The target is a phage protein from Enterobacterales: MTENEWLDGLRGLPDEAILKLHFSLQEKIKKHYKMRDKANNLNKAIEYCKQQIALSPLAISALKRNQAMYNDGEFFAPSHYGYKQYSVILKKKKDLDELDRIKKKMINEGWRIS

The starting design is an 87-residue minibinder: MKYLSEEQVERIISIIKSFLERNPDKLDSSERELLELILEELEEAKKSRSRFSTRTVFAIFEVLKIFSDDDFNDKKYMKELKEILEN

Here is the predicted structure of the unmutated complex.
């Protein structure tokens, strides 16, 4: 199943489900990156980063429909953990082309840059 | 795109419930809550006969693979899913 097919299938789920998946992936990234020196944990953390990044268009849309994310009519964009963690990993690997690509994608989607 | 029969939805619900019961300590509360929410959506779809396509079910099973952290017997579950969707 391609990323686009996966996203298309997930459009049938409510915003609450999309956001629970988004934050679950964040927790899996944290768990596996913390243990990155052991077994296959670094590779799993990378895979979860990529999955959370793939989900990001549905996640940001769900957040934009949540009135709690607004202050005086302005969307208060949160940070995205998968983008942040994958950027750290790519910098360490010196994969600067992919780093530039995902940073542009993150900015274009409207996530907080911090 | 093909939509699910009531019988197909019931069998899919059974698989997800079995997944939830198999190793209760392997899922955190957030993951369990997501799967419970998906079950609620499937139960509602069973009543209304709408909302859930075969593509949505395949996407849900990719989520189960994520939550299993490679403990998911994806060959078994994907075969079972394909058999359900073909009938």
């Amino acid at each position: 199943m391609t990323e686009n097919e996966w996203l298309d299938g997930l459009r049938g789920l409510p915003d609450e489900a999309i956001l629970k998946l988004h934050f679950s992936l964040q927790e899996k990234i944290k768990k596996h990156y913390k243990m990155r020196d052991k077994a296959n944990n670094l590779n799993k953390a990378i895979e979860y980063c990529k999955q959370q990044i793939a989900l990001s268009p549905l996640a940001i849309s769900a957040l934009k429909r949540n009135q709690a994310m607004y202050n005086d009519g302005e969307f208060f964009a949160p940070s995205h953990y998968g983008y942040k963690q994958y950027s750290v990993i790519l910098k360490k690997k010196k994969d600067l082309d992919e780093l530039d690509r995902i940073k542009k994608k993150m900015i274009n989607e409207g996530w907080r840059i911090s | 795109m093909k939509y699910l029969s009531e019988e197909q939805v019931e069998r899919i619900i059974s698989i997800i419930k079995s997944f939830l019961e198999r190793n209760p300590d392997k899922l955190d509360s957030s993951e369990r809550e997501l799967l419970e929410l998906i079950l609620e959506e499937l139960e509602e779809a069973k009543k209304s006969r709408s909302r859930f396509s075969t593509r949505t079910v395949f996407a849900i099973f990719e989520v189960l693979k994520i939550f299993s952290d490679d403990d998911f017997n994806d060959k078994k579950y994907m075969k079972e899913l394909k058999e359900i969707l073909e009938n």

The site is mostly helical. The binder's second helix lies along target residues Pro14 to Lys28, its third runs from Met1 and Trp6 toward Tyr48, and the following loop meets Lys31, His32 and Lys44. Every structure and every effect on binding described here comes from computation, not experiment. Mutations are always in the binder, and each variant is built on the current lead, initially the starting design.

Q: What is the predicted effect of glutamate 41 to glutamine, alanine 59 to valine, phenylalanine 67 to serine and aspartate 70 to tyrosine?

A: Reduced binding. Ser67 gives up the phenylalanine's contact with target Leu21, and Val59 lacks the alanine's backbone hydrogen bond to target Trp6. Binder Arg55 also loses its salt bridge to target Asp8. Any of these could contribute.

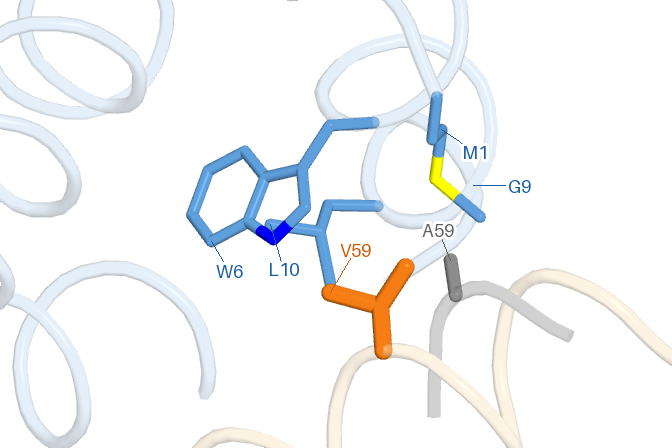
Alanine 59 to valine near Trp6, Gly9 and Leu10, with the old side chain gray, the new one orange and target residues blue. In every panel, a dashed line is a polar contact in that particular model; some don't hold up in repeat predictions, and the text doesn't count them.

Q: Would leucine 37 to asparagine, arginine 51 to tyrosine, phenylalanine 52 to aspartate and glutamate 62 to glutamine weaken predicted binding?

A: Yes, greatly. No reliable bound arrangement emerges, so the new contacts are unknown. Leu37 lay against target Glu16 and Ala17, which a shorter, polar asparagine may cover poorly.

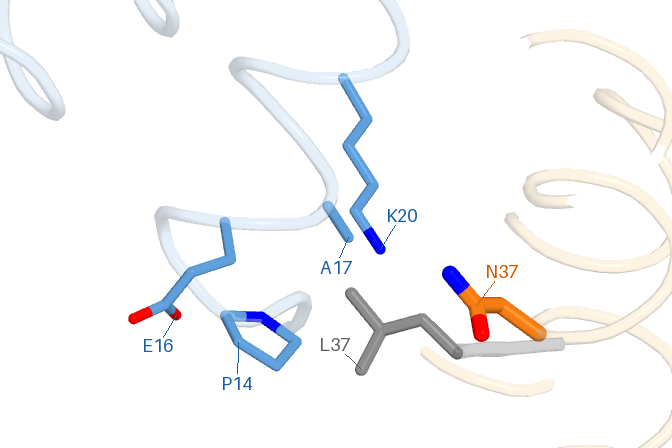
Leucine 37 to asparagine, with target Glu16, Ala17 and Lys20.

Q: Relative to the current lead, is glutamate 31 to aspartate predicted to bind more tightly or more loosely?

A: Neither; it is about the same. The shorter acid keeps the salt bridge to target Lys28 and hydrogen-bonds to Ser24, so either length seems to serve. The lead stands.

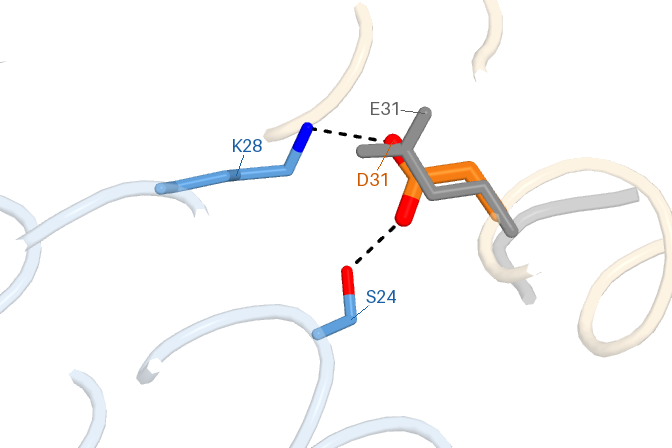
Glutamate 31 to aspartate, with target Ser24 and Lys28.

Q: Summarise the modelled effect of glutamate 41 to lysine, threonine 56 to serine, valine 63 to phenylalanine and isoleucine 66 to asparagine.

A: Reduced binding. Ile66 nestled among target Leu25, Lys28, Tyr48 and Gln51, whereas Asn66 makes only a backbone hydrogen bond to Tyr48. Phe63 reaches target Leu25, but perhaps cannot replace that nonpolar packing. Lys41 only grazes target Pro14.

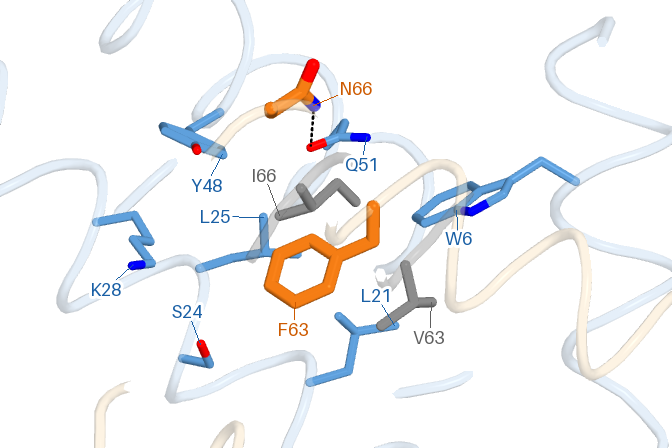
Isoleucine 66 to asparagine and valine 63 to phenylalanine, with target Leu21, Leu25 and Tyr48.

Q: Might phenylalanine 58 to tyrosine with aspartate 69 to asparagine make a weaker binder in the prediction?

A: Not weaker; stronger, in fact, and this becomes the current lead. Tyr58 rests on target Met1 as phenylalanine did. Asn69 keeps the hydrogen bond to target Tyr48 but loses the links to Lys31, His32 and Lys44. The contacts do not explain the gain.

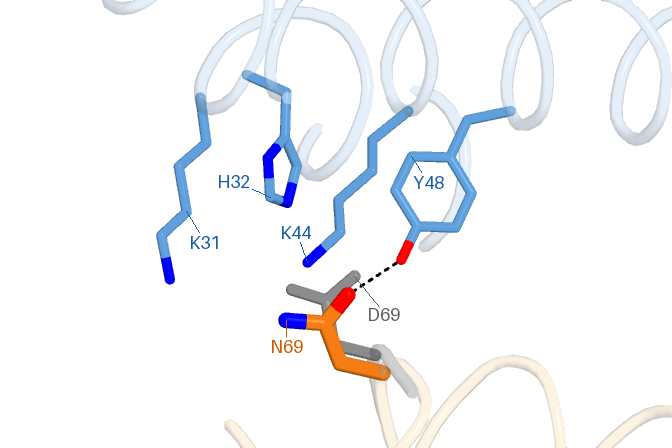
Aspartate 69 to asparagine, with target Lys31, His32, Lys44 and Tyr48.

Q: Is leucine 37 to methionine with glutamate 62 to glutamine predicted to be tighter or looser?

A: Much looser. Met37 adds target Lys20 to the leucine's contacts, and Gln62 stays on target Trp6. However, binder Ile38 leaves target Leu13 and binder Ala59 loses its hydrogen bond to Trp6, hinting that the helices sit differently.

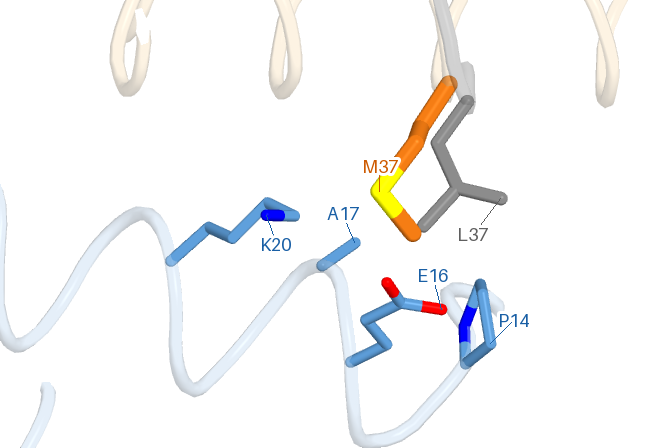
Leucine 37 to methionine, with target Glu16, Ala17 and Lys20.

Q: What is computed for leucine 37 to methionine, glutamate 41 to arginine, arginine 55 to isoleucine and glutamate 62 to asparagine?

A: Greatly reduced binding. Uncharged Ile55 cannot form the arginine's salt bridge to target Asp8. Met37 shifts from target Glu16 and Ala17 to Leu13 and Pro14, while Arg41 scarcely meets the target. Several losses probably add up.

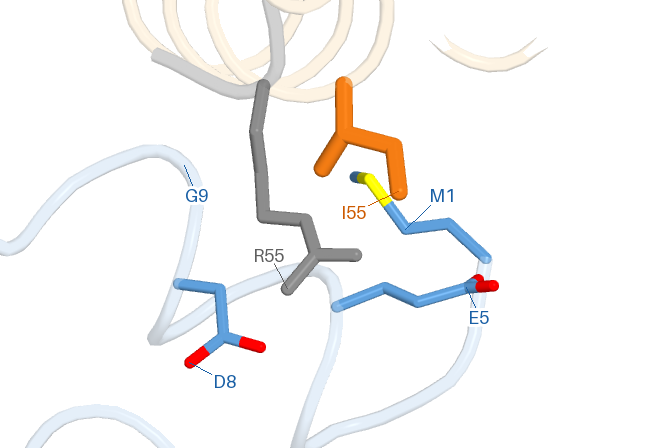
Arginine 55 to isoleucine, with target Glu5, Asp8 and Gly9.

Q: Could you tell me whether glutamate 41 to threonine weakens predicted binding?

A: Yes, it does. Threonine touches target Pro14 just as glutamate did, so the contacts offer no clear cause. Its lower tendency to form a helix is one possibility.

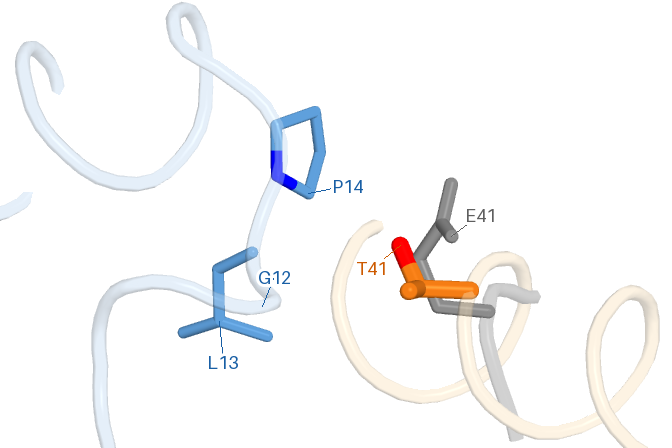
Glutamate 41 to threonine, with target Leu13 and Pro14.

Q: Does the model make glutamate 31 to aspartate, glutamate 41 to threonine, phenylalanine 67 to leucine and asparagine 69 to aspartate tighter or looser?

A: Tighter, and all four enter the current lead. Where Asn69 bonded only to target Tyr48, Asp69 adds salt bridges to Lys31 and Lys44 and a hydrogen bond to His32, as suits an acid in a positive patch. Leu67 makes less contact than phenylalanine, but binder Ile66 gains target Leu21 and Leu25. Thr41, unfavorable alone, now also reaches target Leu13. Credit belongs to the combination.

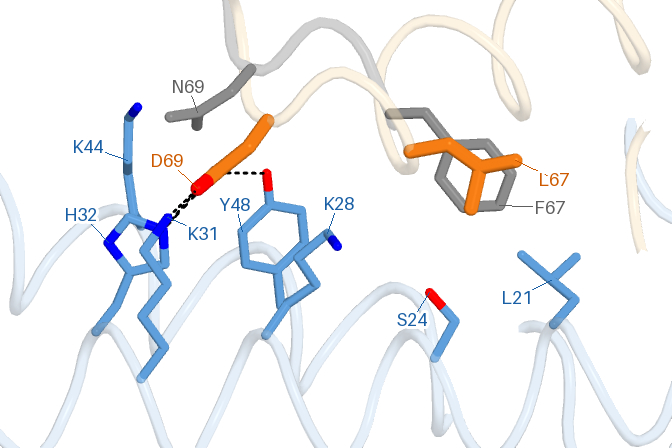
Asparagine 69 to aspartate and phenylalanine 67 to leucine, with target Lys28, Lys31, His32 and Lys44.

Q: Summarise the prediction for leucine 34 to phenylalanine, leucine 37 to phenylalanine, threonine 56 to phenylalanine and aspartate 69 to glutamate.

A: Greatly reduced binding. Phe56 loses the threonine's hydrogen bond to the target Gly9 backbone. Glu69 pairs with target Lys28 and Lys31 but misses Lys44 and Tyr48. Phe34 keeps the leucine's partners and Phe37 trades target Lys20 for Pro14, though both rings may be too bulky.

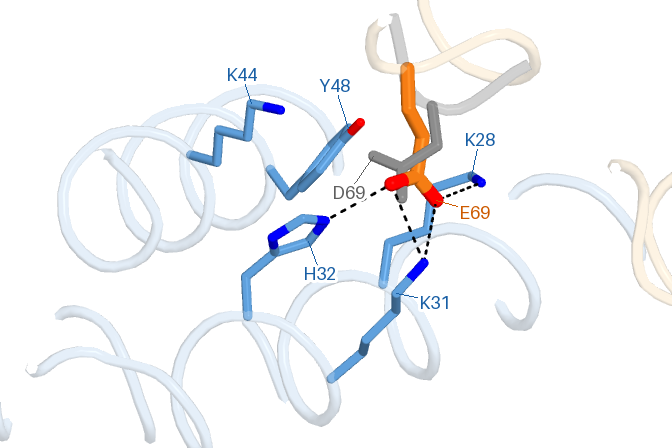
Aspartate 69 to glutamate, with target Lys28, Lys31, Lys44 and Tyr48.

Q: Would leucine 34 to arginine, alanine 59 to tyrosine, glutamate 62 to glutamine and aspartate 69 to methionine be expected to weaken binding?

A: Yes, severely, and the binder cannot be placed with confidence. Plausibly, tyrosine crowds target Gly9 and Leu10 where alanine fitted, arginine brings charge to the nonpolar Ala17 and Leu21, and methionine forfeits the aspartate's salt bridges.

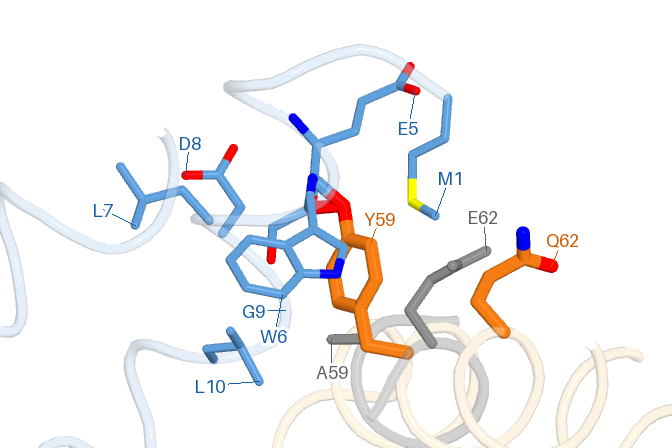
Alanine 59 to tyrosine and glutamate 62 to glutamine, with target Trp6, Gly9 and Leu10.

Q: Against the current lead, is glutamate 33 to phenylalanine with leucine 37 to alanine modelled as tighter or looser?

A: Far looser. Phe33 exchanges a salt bridge to target Lys20 for contact with Glu16. Ala37 just brushes target Ala17, where leucine covered Glu16, Ala17 and Lys20. Both charge pairing and packing are lost.

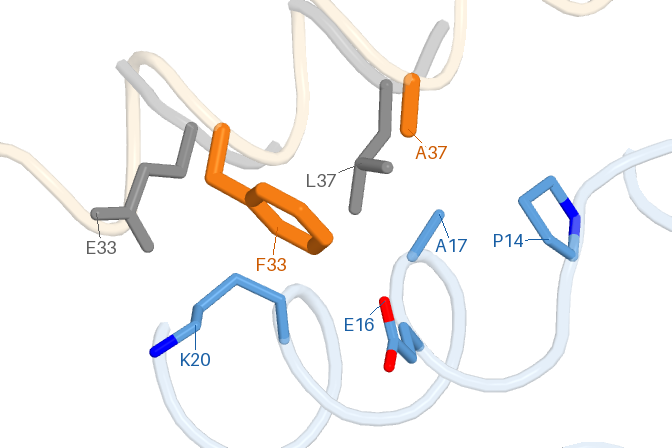
Leucine 37 to alanine and glutamate 33 to phenylalanine, with target Glu16, Ala17 and Lys20.

Q: What is predicted for glutamate 33 to aspartate, glutamate 62 to glutamine, leucine 67 to tyrosine and aspartate 69 to asparagine?

A: Greatly reduced binding. Asp33 seems too short to bridge to target Lys20, and Asn69 loses the aspartate's polar network. Tyr67 gains a hydrogen bond to target Ser24, but binder Ile66 leaves Leu21 and Leu25. Asn69 appeared in an earlier lead, so context may matter.

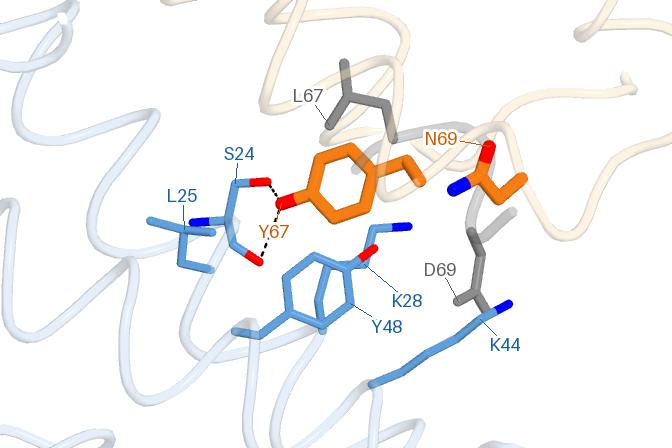
Aspartate 69 to asparagine and leucine 67 to tyrosine, with target Ser24, Lys28 and Lys44, the old binder overlaid on the new pose.

Q: Might arginine 55 to tyrosine, valine 63 to tyrosine, isoleucine 66 to arginine and aspartate 69 to asparagine give weaker computed binding?

A: Yes, much weaker. Tyr55 loses the salt bridge to target Asp8, and Asn69 has no lasting contact. Arg66 keeps only target Gln51, abandoning Trp6, Leu21, Leu25 and Tyr48, a surface probably ill suited to charge. A new hydrogen bond from Tyr63 to target Ser24 does not compensate.

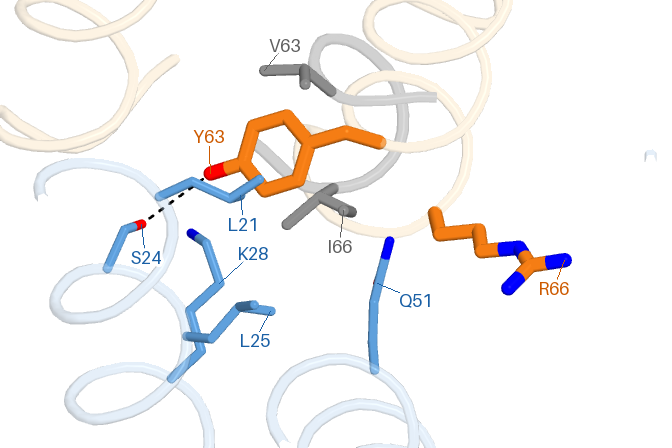
Isoleucine 66 to arginine and valine 63 to tyrosine, with target Leu21, Ser24, Leu25 and Gln51, the old binder overlaid on the new pose.

Q: Is glutamate 62 to glutamine, on its own, predicted to be tighter or looser?

A: Tighter, making it the current lead. Gln62 keeps target Trp6 and adds Met1, while binder Ala59 also settles against Trp6. A neutral amide may suit these nonpolar neighbors better than an acid. Earlier variants containing it probably suffered from their other mutations, including Met37, although their backgrounds differed.

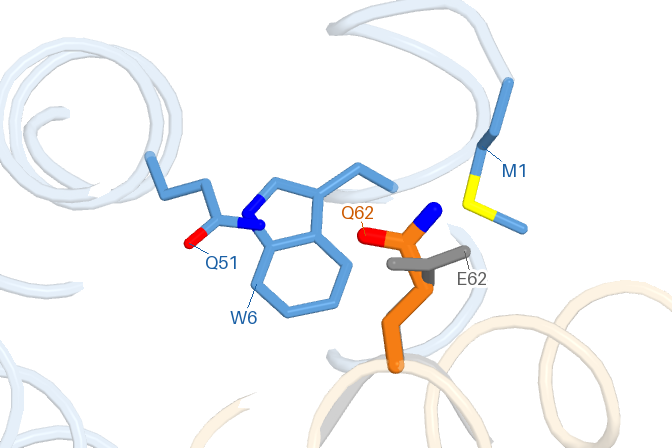
Glutamate 62 to glutamine, with target Met1 and Trp6.

Q: Summarise the computed consequence of serine 30 to tryptophan with aspartate 70 to tryptophan.

A: Greatly reduced binding. Trp30 covers target Lys20, Phe23 and Ser24, far more than serine did, but Trp70 loses the aspartate's salt bridge to target Lys44 and finds no stable partner. Either ring could be responsible; added contact does not guarantee a gain.

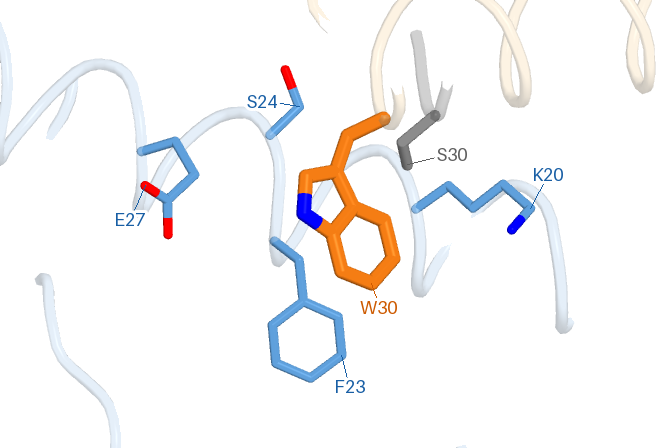
Serine 30 to tryptophan, with target Lys20, Phe23 and Ser24.

Q: Could you tell me whether serine 68 to alanine weakens predicted binding?

A: Not weaker, just about equivalent. Neither side chain holds a contact with the target, which likely explains the tolerance. The lead keeps serine.

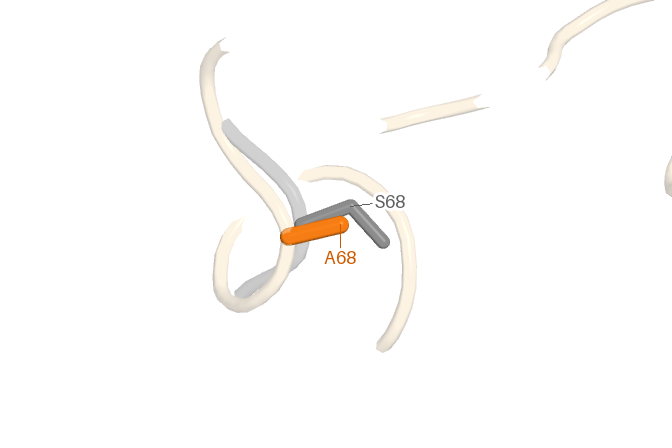
Serine 68 to alanine, with no target residue close enough to draw.

Q: Relative to the current lead, is isoleucine 60 to tyrosine predicted to be tighter or looser?

A: Neither; it roughly matches. Tyr60 reaches target Leu10 and Leu13, where isoleucine had no regular contact, but binder Thr56 loses its hydrogen bond to target Gly9. The changes may cancel, and the mutation is not kept.

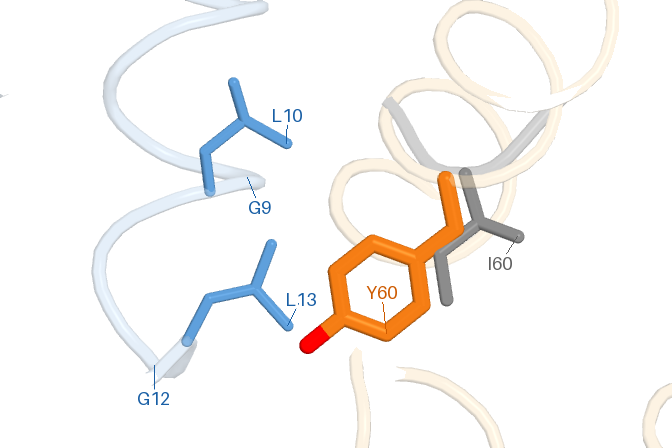
Isoleucine 60 to tyrosine, with target Gly9, Leu10 and Leu13.

The best design overall has a confidently modelled interface and is predicted to bind far better than the start: MKYLSEEQVERIISIIKSFLERNPDKLDSSDRELLELILETLEEAKKSRSRFSTRTVYAIFQVLKILSDDDFNDKKYMKELKEILEN

It carries glutamate 31 to aspartate, glutamate 41 to threonine, phenylalanine 58 to tyrosine, glutamate 62 to glutamine and phenylalanine 67 to leucine, with Asp69 restored.

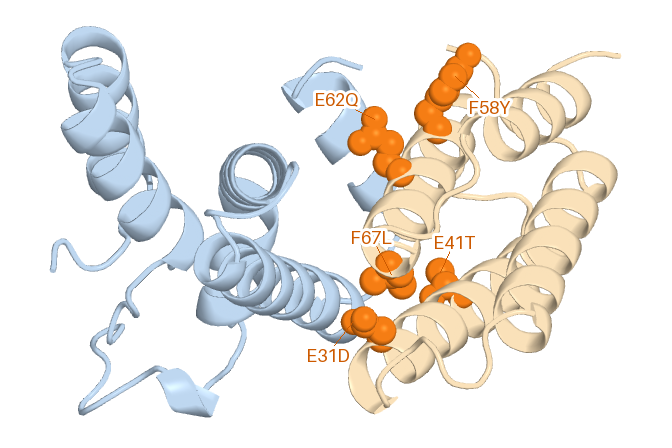
The final complex, with the target pale blue, the binder pale orange and side chains that differ from the start as orange spheres.

For this target, the predictions favor a closely fitted nonpolar center: binder Leu34 and Leu37 over target Ala17, a small Ala59 against Gly9 and Leu10, and Val63 and Ile66 against Trp6, Leu21 and Leu25. Neutral glutamine at binder position 62 is preferred to glutamate beside target Met1 and Trp6.

Around that center, they favor matched polar partners: either acid at binder position 31 for target Lys28, Glu33 for Lys20, Arg55 for Asp8, Thr56 for the Gly9 backbone, and Asp69 and Asp70 for the patch around Lys44. They disfavor replacing binder Leu37, putting polar or charged residues at 34 or 66, enlarging 59, and trading salt bridges for aromatic bulk. Most of these preferences are inferred from combined mutations, so they are less certain than those tested singly.